# Nanobody design against a DUF2384 domain-containing protein from Azospirillum palustre

Target sequence: MDDMVTTDRLAAMSSAEAQSLVDRLVAGRPVLAQALSVMPIQSPHMRYQWLVTSDTVIPGDITPLEAADRHDPTLDEVIVDLARGHGAD

Starting nanobody, numbered sequentially along the chain: QVQLQESGGGLVQSGGSLRLSCAASRNISNFIIVGWYRQAPGNQRELVASIISRRITKYVDSVKGRFTISRDIAENTVYLQMNSLNPEDTAVYYCKGQKYRGFSRYDYWGKGTQVTVSS

Backbone model:
Amino acid sequence: MDDMVTTDRLAAMSSAEAQSLVDRLVAGRPVLAQALSVMPIQSPHMRYQWLVTSDTVIPGDITPLEAADRHDPTLDEVIVDLARGHGAD
Amino acid sequence: QVQLQESGGGLVQSGGSLRLSCAASRNISNFIIVGWYRQAPGNQRELVASIISRRITKYVDSVKGRFTISRDIAENTVYLQMNSLNPEDTAVYYCKGQKYRGFSRYDYWGKGTQVTVSS
């Protein structure tokens, strides 16, 4: 709960604060660390938004954060590929 | 610029097989979704098969069990294996890739390859 923030609060965060938030969400979720390591988008604000926004590409129309917590190798493949494609080319 | 190019079309007898290829000028894995579409004369372009990421596939009912879509990241290519072809499969087949730029998803189309199935 304390790792989830409103849109208004996110917009008010400094880059350091947003990075801290992203780091806390990634902690204990190796697949998210992997996904962010290949993601071209570097902004911690945009990375947080990606982590908590549902996407119909992900089976079940869930967020990358939720997908990571399912511990499902197929979902893990999807979120890593999705991250890799953001901002590529 | 990213480009997609189809190959493998041609003339085949009813009951025969063809394998279509969709090659990307850049890394195909950047396309989170790749699909095959077809358009017969007088019809609208329709989805045939799609693949999300590496292995999540969808097929239109008329091709289920006969067509298989697959992705080969190392060869930078998406394939459509078409078996048990019949004349109703005659069409121009198009590859479409979808990828994100920021949070917007964009479509990229190949130029198409003709598949003709004789009776």

All structures and binding outcomes described here are computed predictions rather than measurements.

## CDR2 and the neighboring loops

The first mutant, Ile52Asn, is predicted to bind far more weakly than its parent, the starting design. Ile52 in CDR2 only grazes target Val57, and the mutant has no reliable pose. That light contact does little to explain the loss, though a polar amide may be ill suited to a hydrophobic spot or may unsettle the loop. The parent stays.

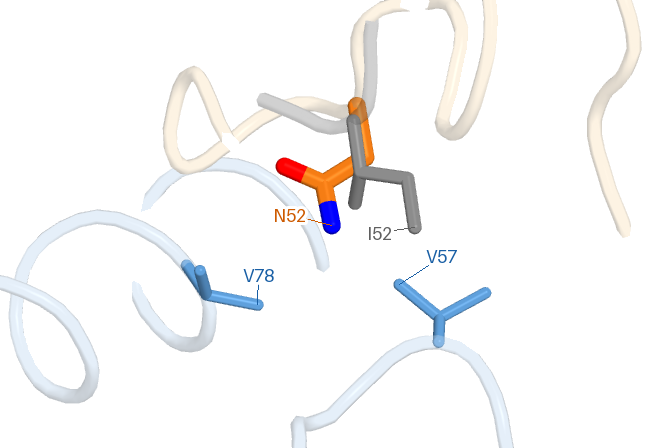
Ile52Asn laid onto the parent's pose near target Val57 and Val78, with the old side chain gray, the new one orange and target residues blue. Throughout, dashed lines are the polar contacts of just the one model drawn; the text goes by what most predictions agree on, which may be fewer bonds.

With Asn30Ser/Ser53Gly/Arg105Lys, the modelled interaction gets much weaker, and the set is dropped. In the parent, Asn30 in CDR1 skims the target's C-terminal tail, Ser53 lies against target Val78 and hydrogen-bonds to Asp81, and Arg105 in CDR3 forms a salt bridge with target Asp55. Glycine lacks the serine's hydroxyl, a plausible cost, but no dependable pose emerges and the edits cannot be separated.

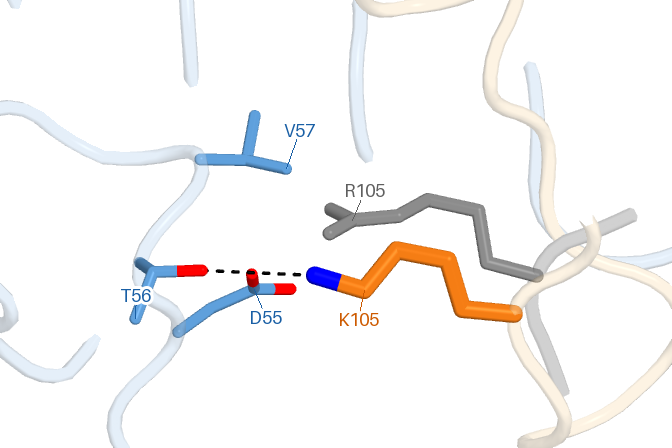
Arg105Lys beside target Asp55, Thr56 and Val57.

Tyr100Val is predicted to bind more weakly. The CDR3 tyrosine hydrogen-bonds to target Asp55 and rests on Leu82 and His86, whereas valine only brushes Leu82 and the tail. Binder Lys99 and Gly102 gain hydrogen bonds to the tail, but Phe103 leaves target Met46. Valine seems to give up the tyrosine's contacts without adequate compensation, so Tyr100 remains.

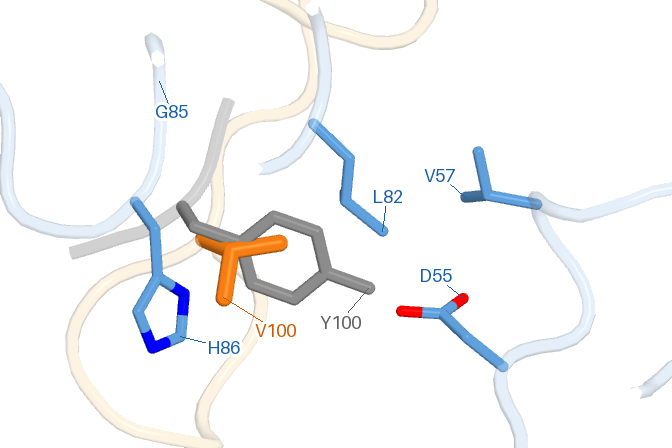
Tyr100Val with target Asp55, Leu82 and His86.

A large predicted weakening follows Asn30Asp/Ile56Phe/Arg105His, which cannot be placed on the target with confidence. Phenylalanine may crowd the site where Ile56 meets target Pro59 and Thr74, and histidine, being short and mostly neutral, is a poor substitute in the salt bridge to target Asp55. The added charge at 30 could also contribute. None of these edits is kept.

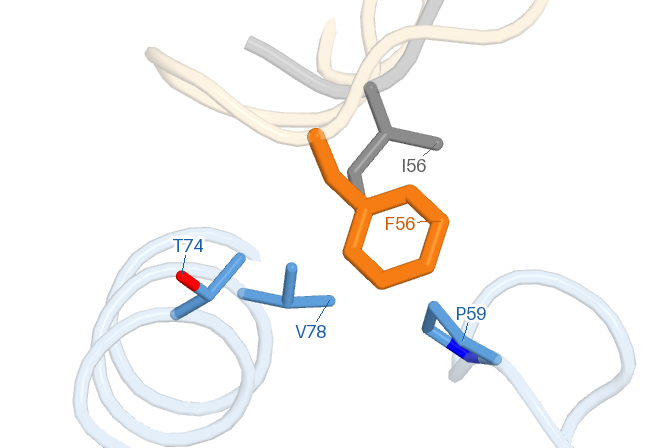
Ile56Phe near target Pro59, Thr74 and Val78.

Ile56Leu leaves predicted binding essentially unchanged. Leucine keeps the packing against target Pro59 and Thr74 and also reaches Val78. This CDR2 site apparently accepts either aliphatic isomer, and with no clear gain the parent is retained.

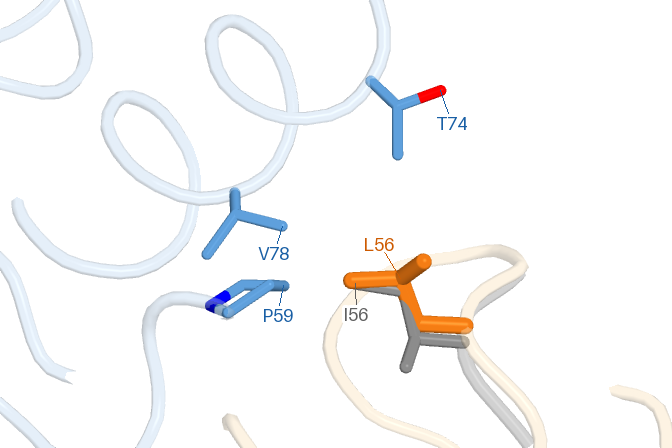
Ile56Leu with target Pro59, Thr74 and Val78.

## CDR3 and the target's tail

The mutant Lys58Gln/Tyr100Ser/Gly102Leu/Arg105Lys is predicted to bind more tightly and becomes the parent. Gly102 hardly touched the target, but leucine packs against target Met46 and Trp50, and the backbones of both Ser100 and Leu102 hydrogen-bond to target His86. Lys105 preserves the salt bridge to target Asp55, while position 58 makes no lasting contact before or after.

Binder Phe103 also trades target Met46 for Thr53. The new hydrophobic packing and backbone bonds may outweigh the lost tyrosine contacts, although no single edit can take the credit.

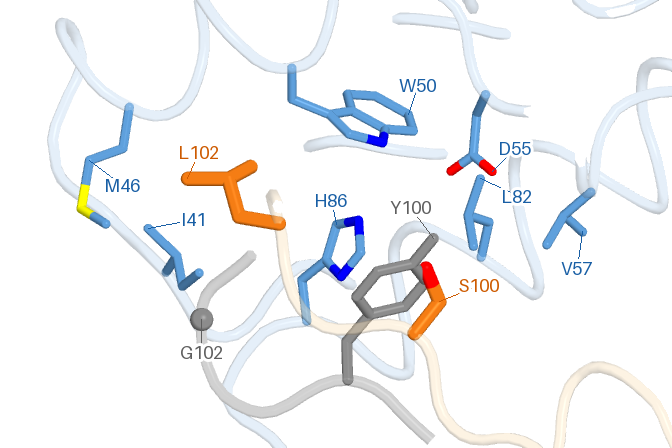
Tyr100Ser and Gly102Leu among target Met46, Trp50, Asp55 and His86.

On this parent, Ile33Met/Ile56Leu/Tyr106Trp makes the modelled interaction stronger, and all three edits are carried forward. Tyr106 had no persistent contact, whereas the larger tryptophan lies against target Gly87 and Ala88, whose small size leaves the backbone open to a flat ring. Met33 in CDR1 makes no stable contact, and Leu56 covers target Pro59 and Thr74 as isoleucine did.

Elsewhere, binder Ile52 settles against target Pro59 and Val78, and Ser100 pairs backbone to backbone with target His86 as Leu102 loses its bond there. The tryptophan is a likely contributor, but this mutant does not isolate it.

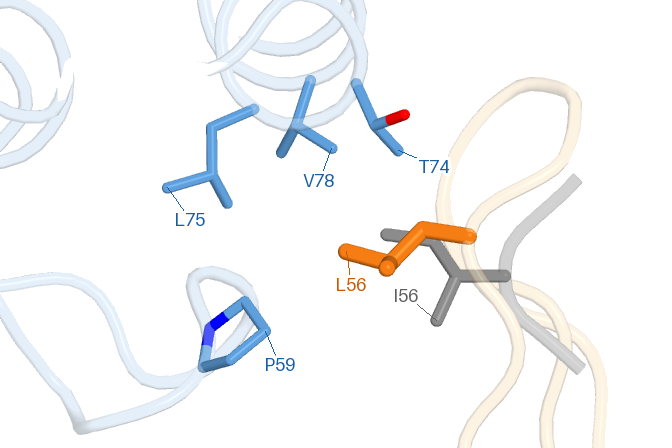
Ile56Leu beside target Pro59, Thr74, Leu75 and Val78.

Lys99Asn/Arg101Gln/Trp106Phe is predicted to bind much more weakly and is discarded. In the parent, Lys99 forms a salt bridge with target Asp89; neutral asparagine instead rests on His86 and Gly87. Gln101 skims the tail much as arginine did, and Phe106 loses the packing on target Gly87 and Ala88. Giving up both a charge pair and a ring contact probably loosens the hold on this acidic chain end.

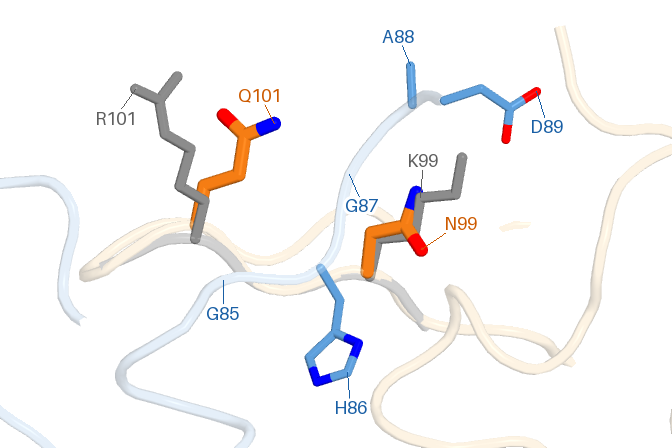
Lys99Asn and Arg101Gln along target Gly85 to Asp89.

## The packed surfaces under the three loops

For Ser29Thr/Leu56Ile/Ser100Asp/Phe103Pro, the modelled interaction gets far weaker, with no credible pose, and the parent stands. Proline removes the ring that lies on target Gln49, Trp50 and Thr53 and constrains the CDR3 backbone. Aspartate at 100 adds negative charge near an already acidic surface. These are likelier causes than the mild change at 29, which only grazes target His86, or the previously tolerated isoleucine at 56.

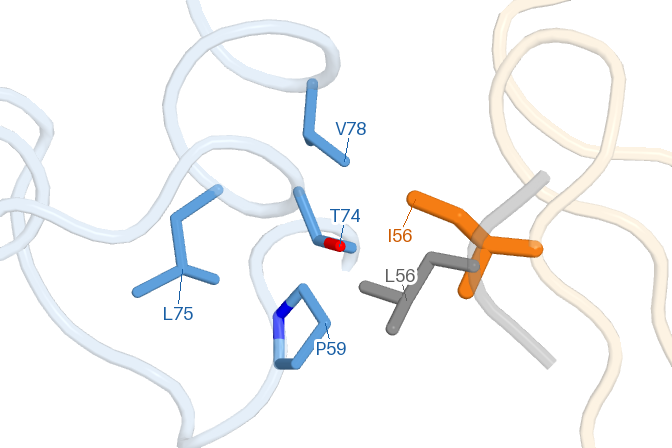
Leu56Ile near target Pro59, Thr74 and Val78.

Ile52Phe is predicted to bind far more weakly, so isoleucine stays. The parent's side chain fits against target Pro59 and Val78, while the mutant yields no trustworthy pose. Since polar asparagine and bulky phenylalanine each cause a large predicted loss, the position seems to need both hydrophobicity and a compact shape.

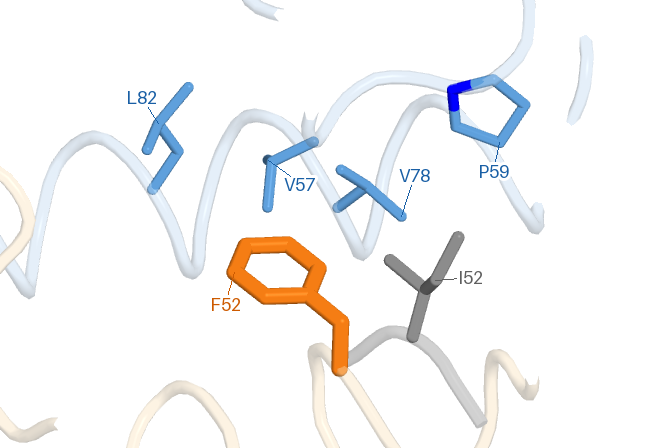
Ile52Phe among target Val57, Pro59, Val78 and Leu82.

Ile32Leu/Ile52Leu/Trp106Lys also weakens the modelled interaction greatly and is set aside without a reliable pose. Ile32 in CDR1 sits on target Val57, Asp81 and Leu82, next to the patch that Ile52 covers. Leucine branches farther from the backbone and may fit these sites differently, but lysine also removes the ring from target Gly87 and Ala88, so the cause is unresolved.

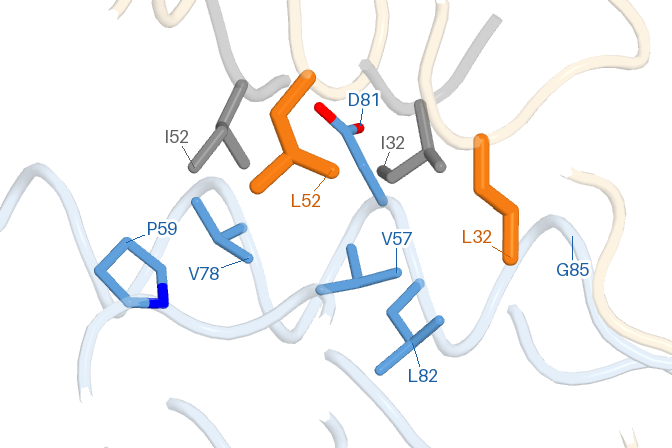
Ile32Leu and Ile52Leu with target Val57, Pro59, Val78, Asp81 and Leu82.

## Side chains along CDR3

Made alone, Trp106Phe is predicted to bind more weakly. The smaller ring has no lasting contact where tryptophan covered target Gly87 and Ala88. Binder Ile52 also slips off target Pro59, while Asn30 gains a hydrogen bond to target Asp89 and Leu102 reaches target Trp50. Neither tyrosine nor phenylalanine at 106 holds the tail, which suggests that the reach of the indole matters. Trp106 is retained.

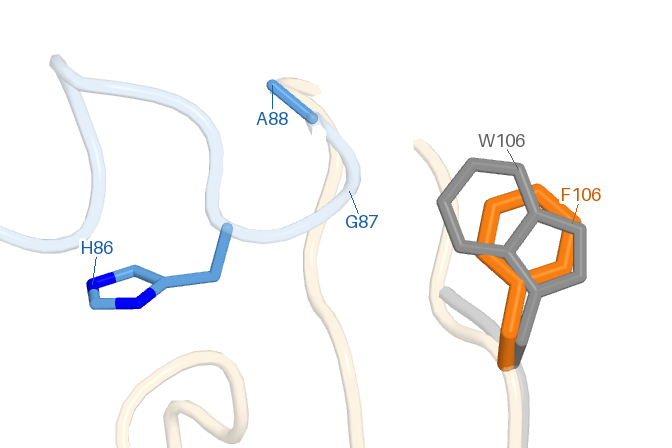
Trp106Phe beside target His86, Gly87 and Ala88.

The modelled interaction gets weaker with Leu102Ile. In the current parent, leucine lies against target Met39 and Ile41; isoleucine keeps these contacts and adds Trp50 and Ala83. Binder Phe103 meanwhile shifts from target Thr53 to Met46. The contacts do not readily explain the loss, though branching close to the backbone may strain the loop. Leucine stays.

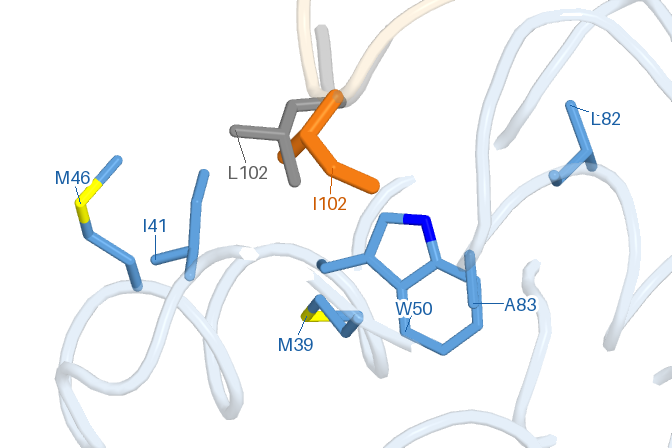
Leu102Ile among target Met39, Ile41, Trp50 and Ala83.

Ser53Arg/Ser100Thr/Phe103Trp is predicted to bind much more weakly and is not adopted. Each edit enlarges a residue already in contact: Ser53 at target Val78 and Asp81, Ser100 at target His86, and Phe103 at target Gln49, Trp50 and Thr53. Arginine could in principle pair with the aspartate, but may not fit in a serine's space. Without a dependable pose, crowding remains a conjecture.

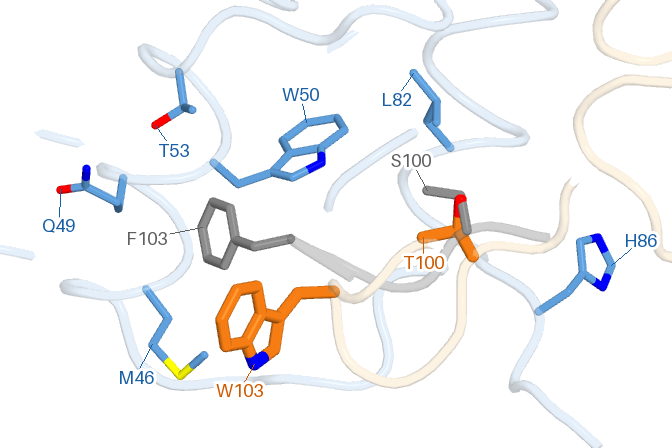
Phe103Trp and Ser100Thr laid onto the parent's pose near target Gln49, Trp50, Thr53 and His86.

With Ser100Tyr/Lys105Tyr/Trp106Thr/Tyr108His, the modelled interaction again gets far weaker, leaving the parent in place. Tyr100 packs on target Leu82 but lacks serine's backbone pairing with His86. Tyr105 replaces the salt bridge to target Asp55 with a hydrogen bond and packing, and neither Thr106 nor His108 holds the tail. The combined losses probably outweigh what the new tyrosines supply.

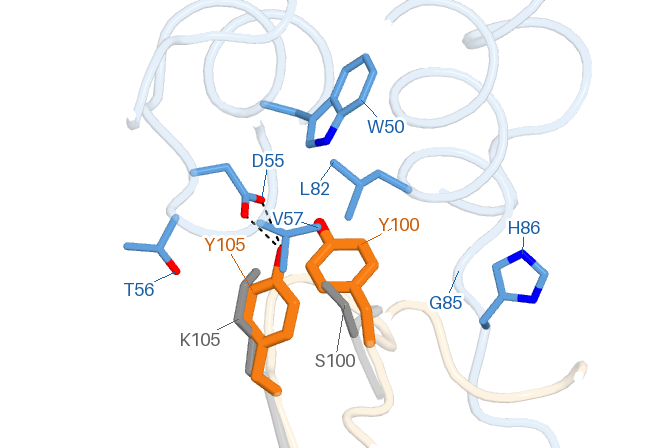
Ser100Tyr and Lys105Tyr with target Asp55, Val57, Leu82 and His86.

Lys99Arg is predicted to bind about as tightly as the parent, which is kept. Arginine preserves the salt bridge to target Asp89, adds packing on His86 and hydrogen-bonds to the Gly87 backbone. As these additions bring no clear benefit, the shared positive charge may be what matters most.

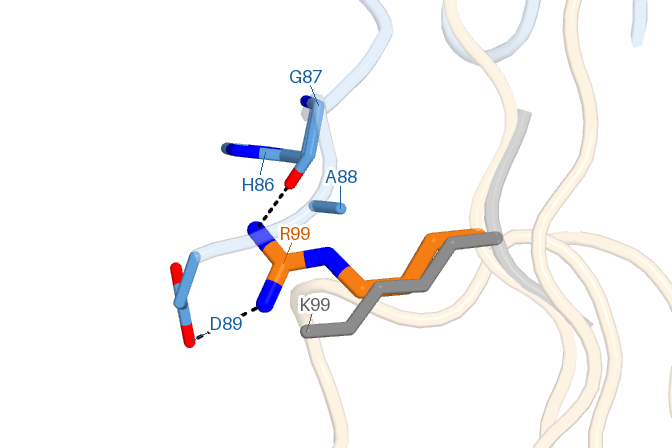
Lys99Arg along target His86, Gly87, Ala88 and Asp89.

## The base and tip of CDR3

Gln98Leu strengthens the modelled interaction and gives the new parent. Both side chains, at the base of CDR3, merely graze target Val57, so direct contact does not explain the gain. Binder Leu56 now reaches target Val78, and Arg101 packs against target Gly87. Leucine may act indirectly, supporting the loops in a better-fitting arrangement.

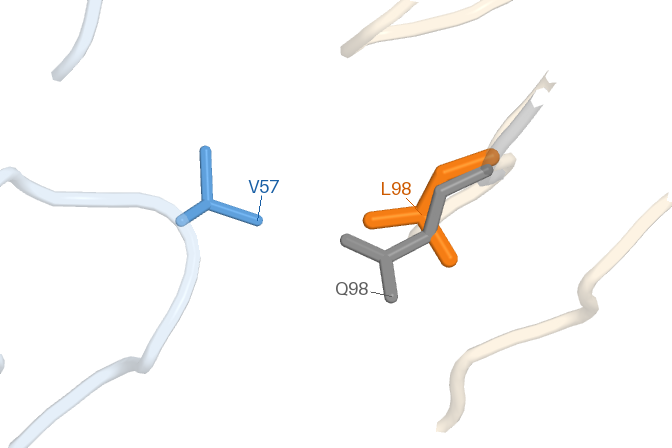
Gln98Leu beside target Val57.

The mutant Leu102Phe is predicted to bind more weakly and is passed over. Phenylalanine meets target Met39 and Ile41 just as leucine does, but binder Trp106 loses its contact with target Gly87. The larger ring may displace the loop a little. Together with the isoleucine result, this suggests that shape matters here as well as hydrophobicity.

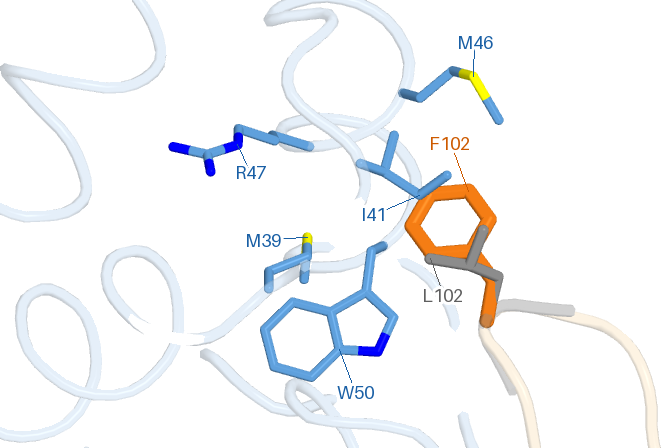
Leu102Phe among target Met39, Ile41, Met46 and Trp50.

Arg54Lys/Leu56Ile/Lys99Leu/Ser100Gln makes the modelled interaction much weaker, and the parent is retained. Leu99 cannot form the salt bridge to target Asp89, and Ile56 keeps target Thr74 but loses Pro59 and Val78. Gln100 maintains the backbone bond to target His86 and adds packing on Leu82, while Lys54 gives up only glancing contacts with target Glu77 and Asp81. Binder Asn30 and Trp106 also lose packing on the tail. The missing charge at 99 is a reasonable suspect, though it is not isolated.

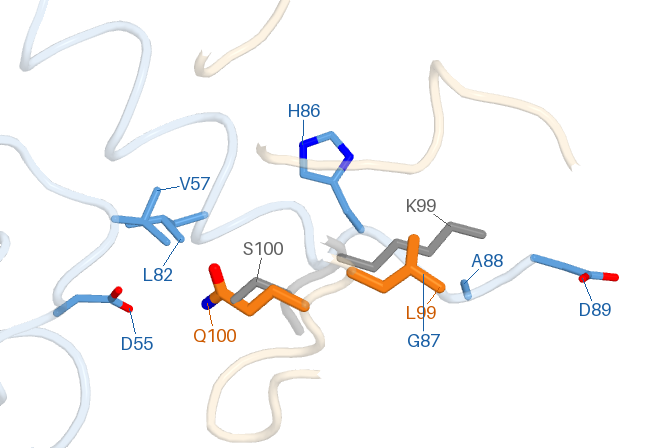
Ser100Gln and Lys99Leu with target Leu82, His86, Gly87 and Asp89.

## What the predictions favor

The best design carries Ile33Met/Ile56Leu/Lys58Gln/Gln98Leu/Tyr100Ser/Gly102Leu/Arg105Lys/Tyr106Trp. It has a confidently modelled interface and is predicted to bind far more tightly than the starting nanobody.

Final sequence: QVQLQESGGGLVQSGGSLRLSCAASRNISNFIMVGWYRQAPGNQRELVASIISRRLTQYVDSVKGRFTISRDIAENTVYLQMNSLNPEDTAVYYCKGLKSRLFSKWDYWGKGTQVTVSS

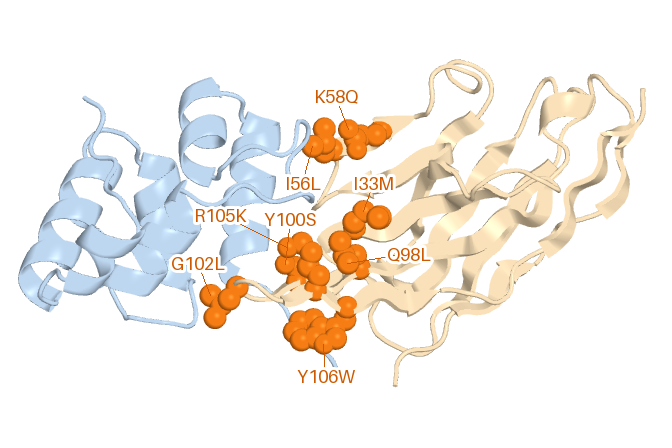
The whole final complex, with the target pale blue, the binder pale orange and side chains that differ from the start shown as orange spheres.

The predictions favor compact aliphatic residues over the target's Val57, Pro59, Val78 and Leu82: isoleucine at binder positions 32 and 52, and leucine or isoleucine at 56. Beside them, small polar Ser53 hydrogen-bonds to target Asp81. In CDR3, Leu102 covers target Met39 and Ile41, Phe103 lies on target Gln49, Trp50 and Thr53, and Leu98 appears to help indirectly.

Positive side chains meet the target's acidic groups, with binder Arg55 at Glu77, Lys105 at Asp55, and lysine or arginine at 99 against Asp89. The target's tail is also held through backbone hydrogen bonds from binder Ser100 and Arg101, and by the broad ring of Trp106.

The clearest edits to avoid, each tested alone, are asparagine or phenylalanine at 52, valine in place of tyrosine at 100, isoleucine or phenylalanine at 102, and phenylalanine at 106. Removing the charge at 99 or 105, or replacing Ile32, Ser53 or Phe103, also looks unfavorable, although that evidence comes only from combined edits.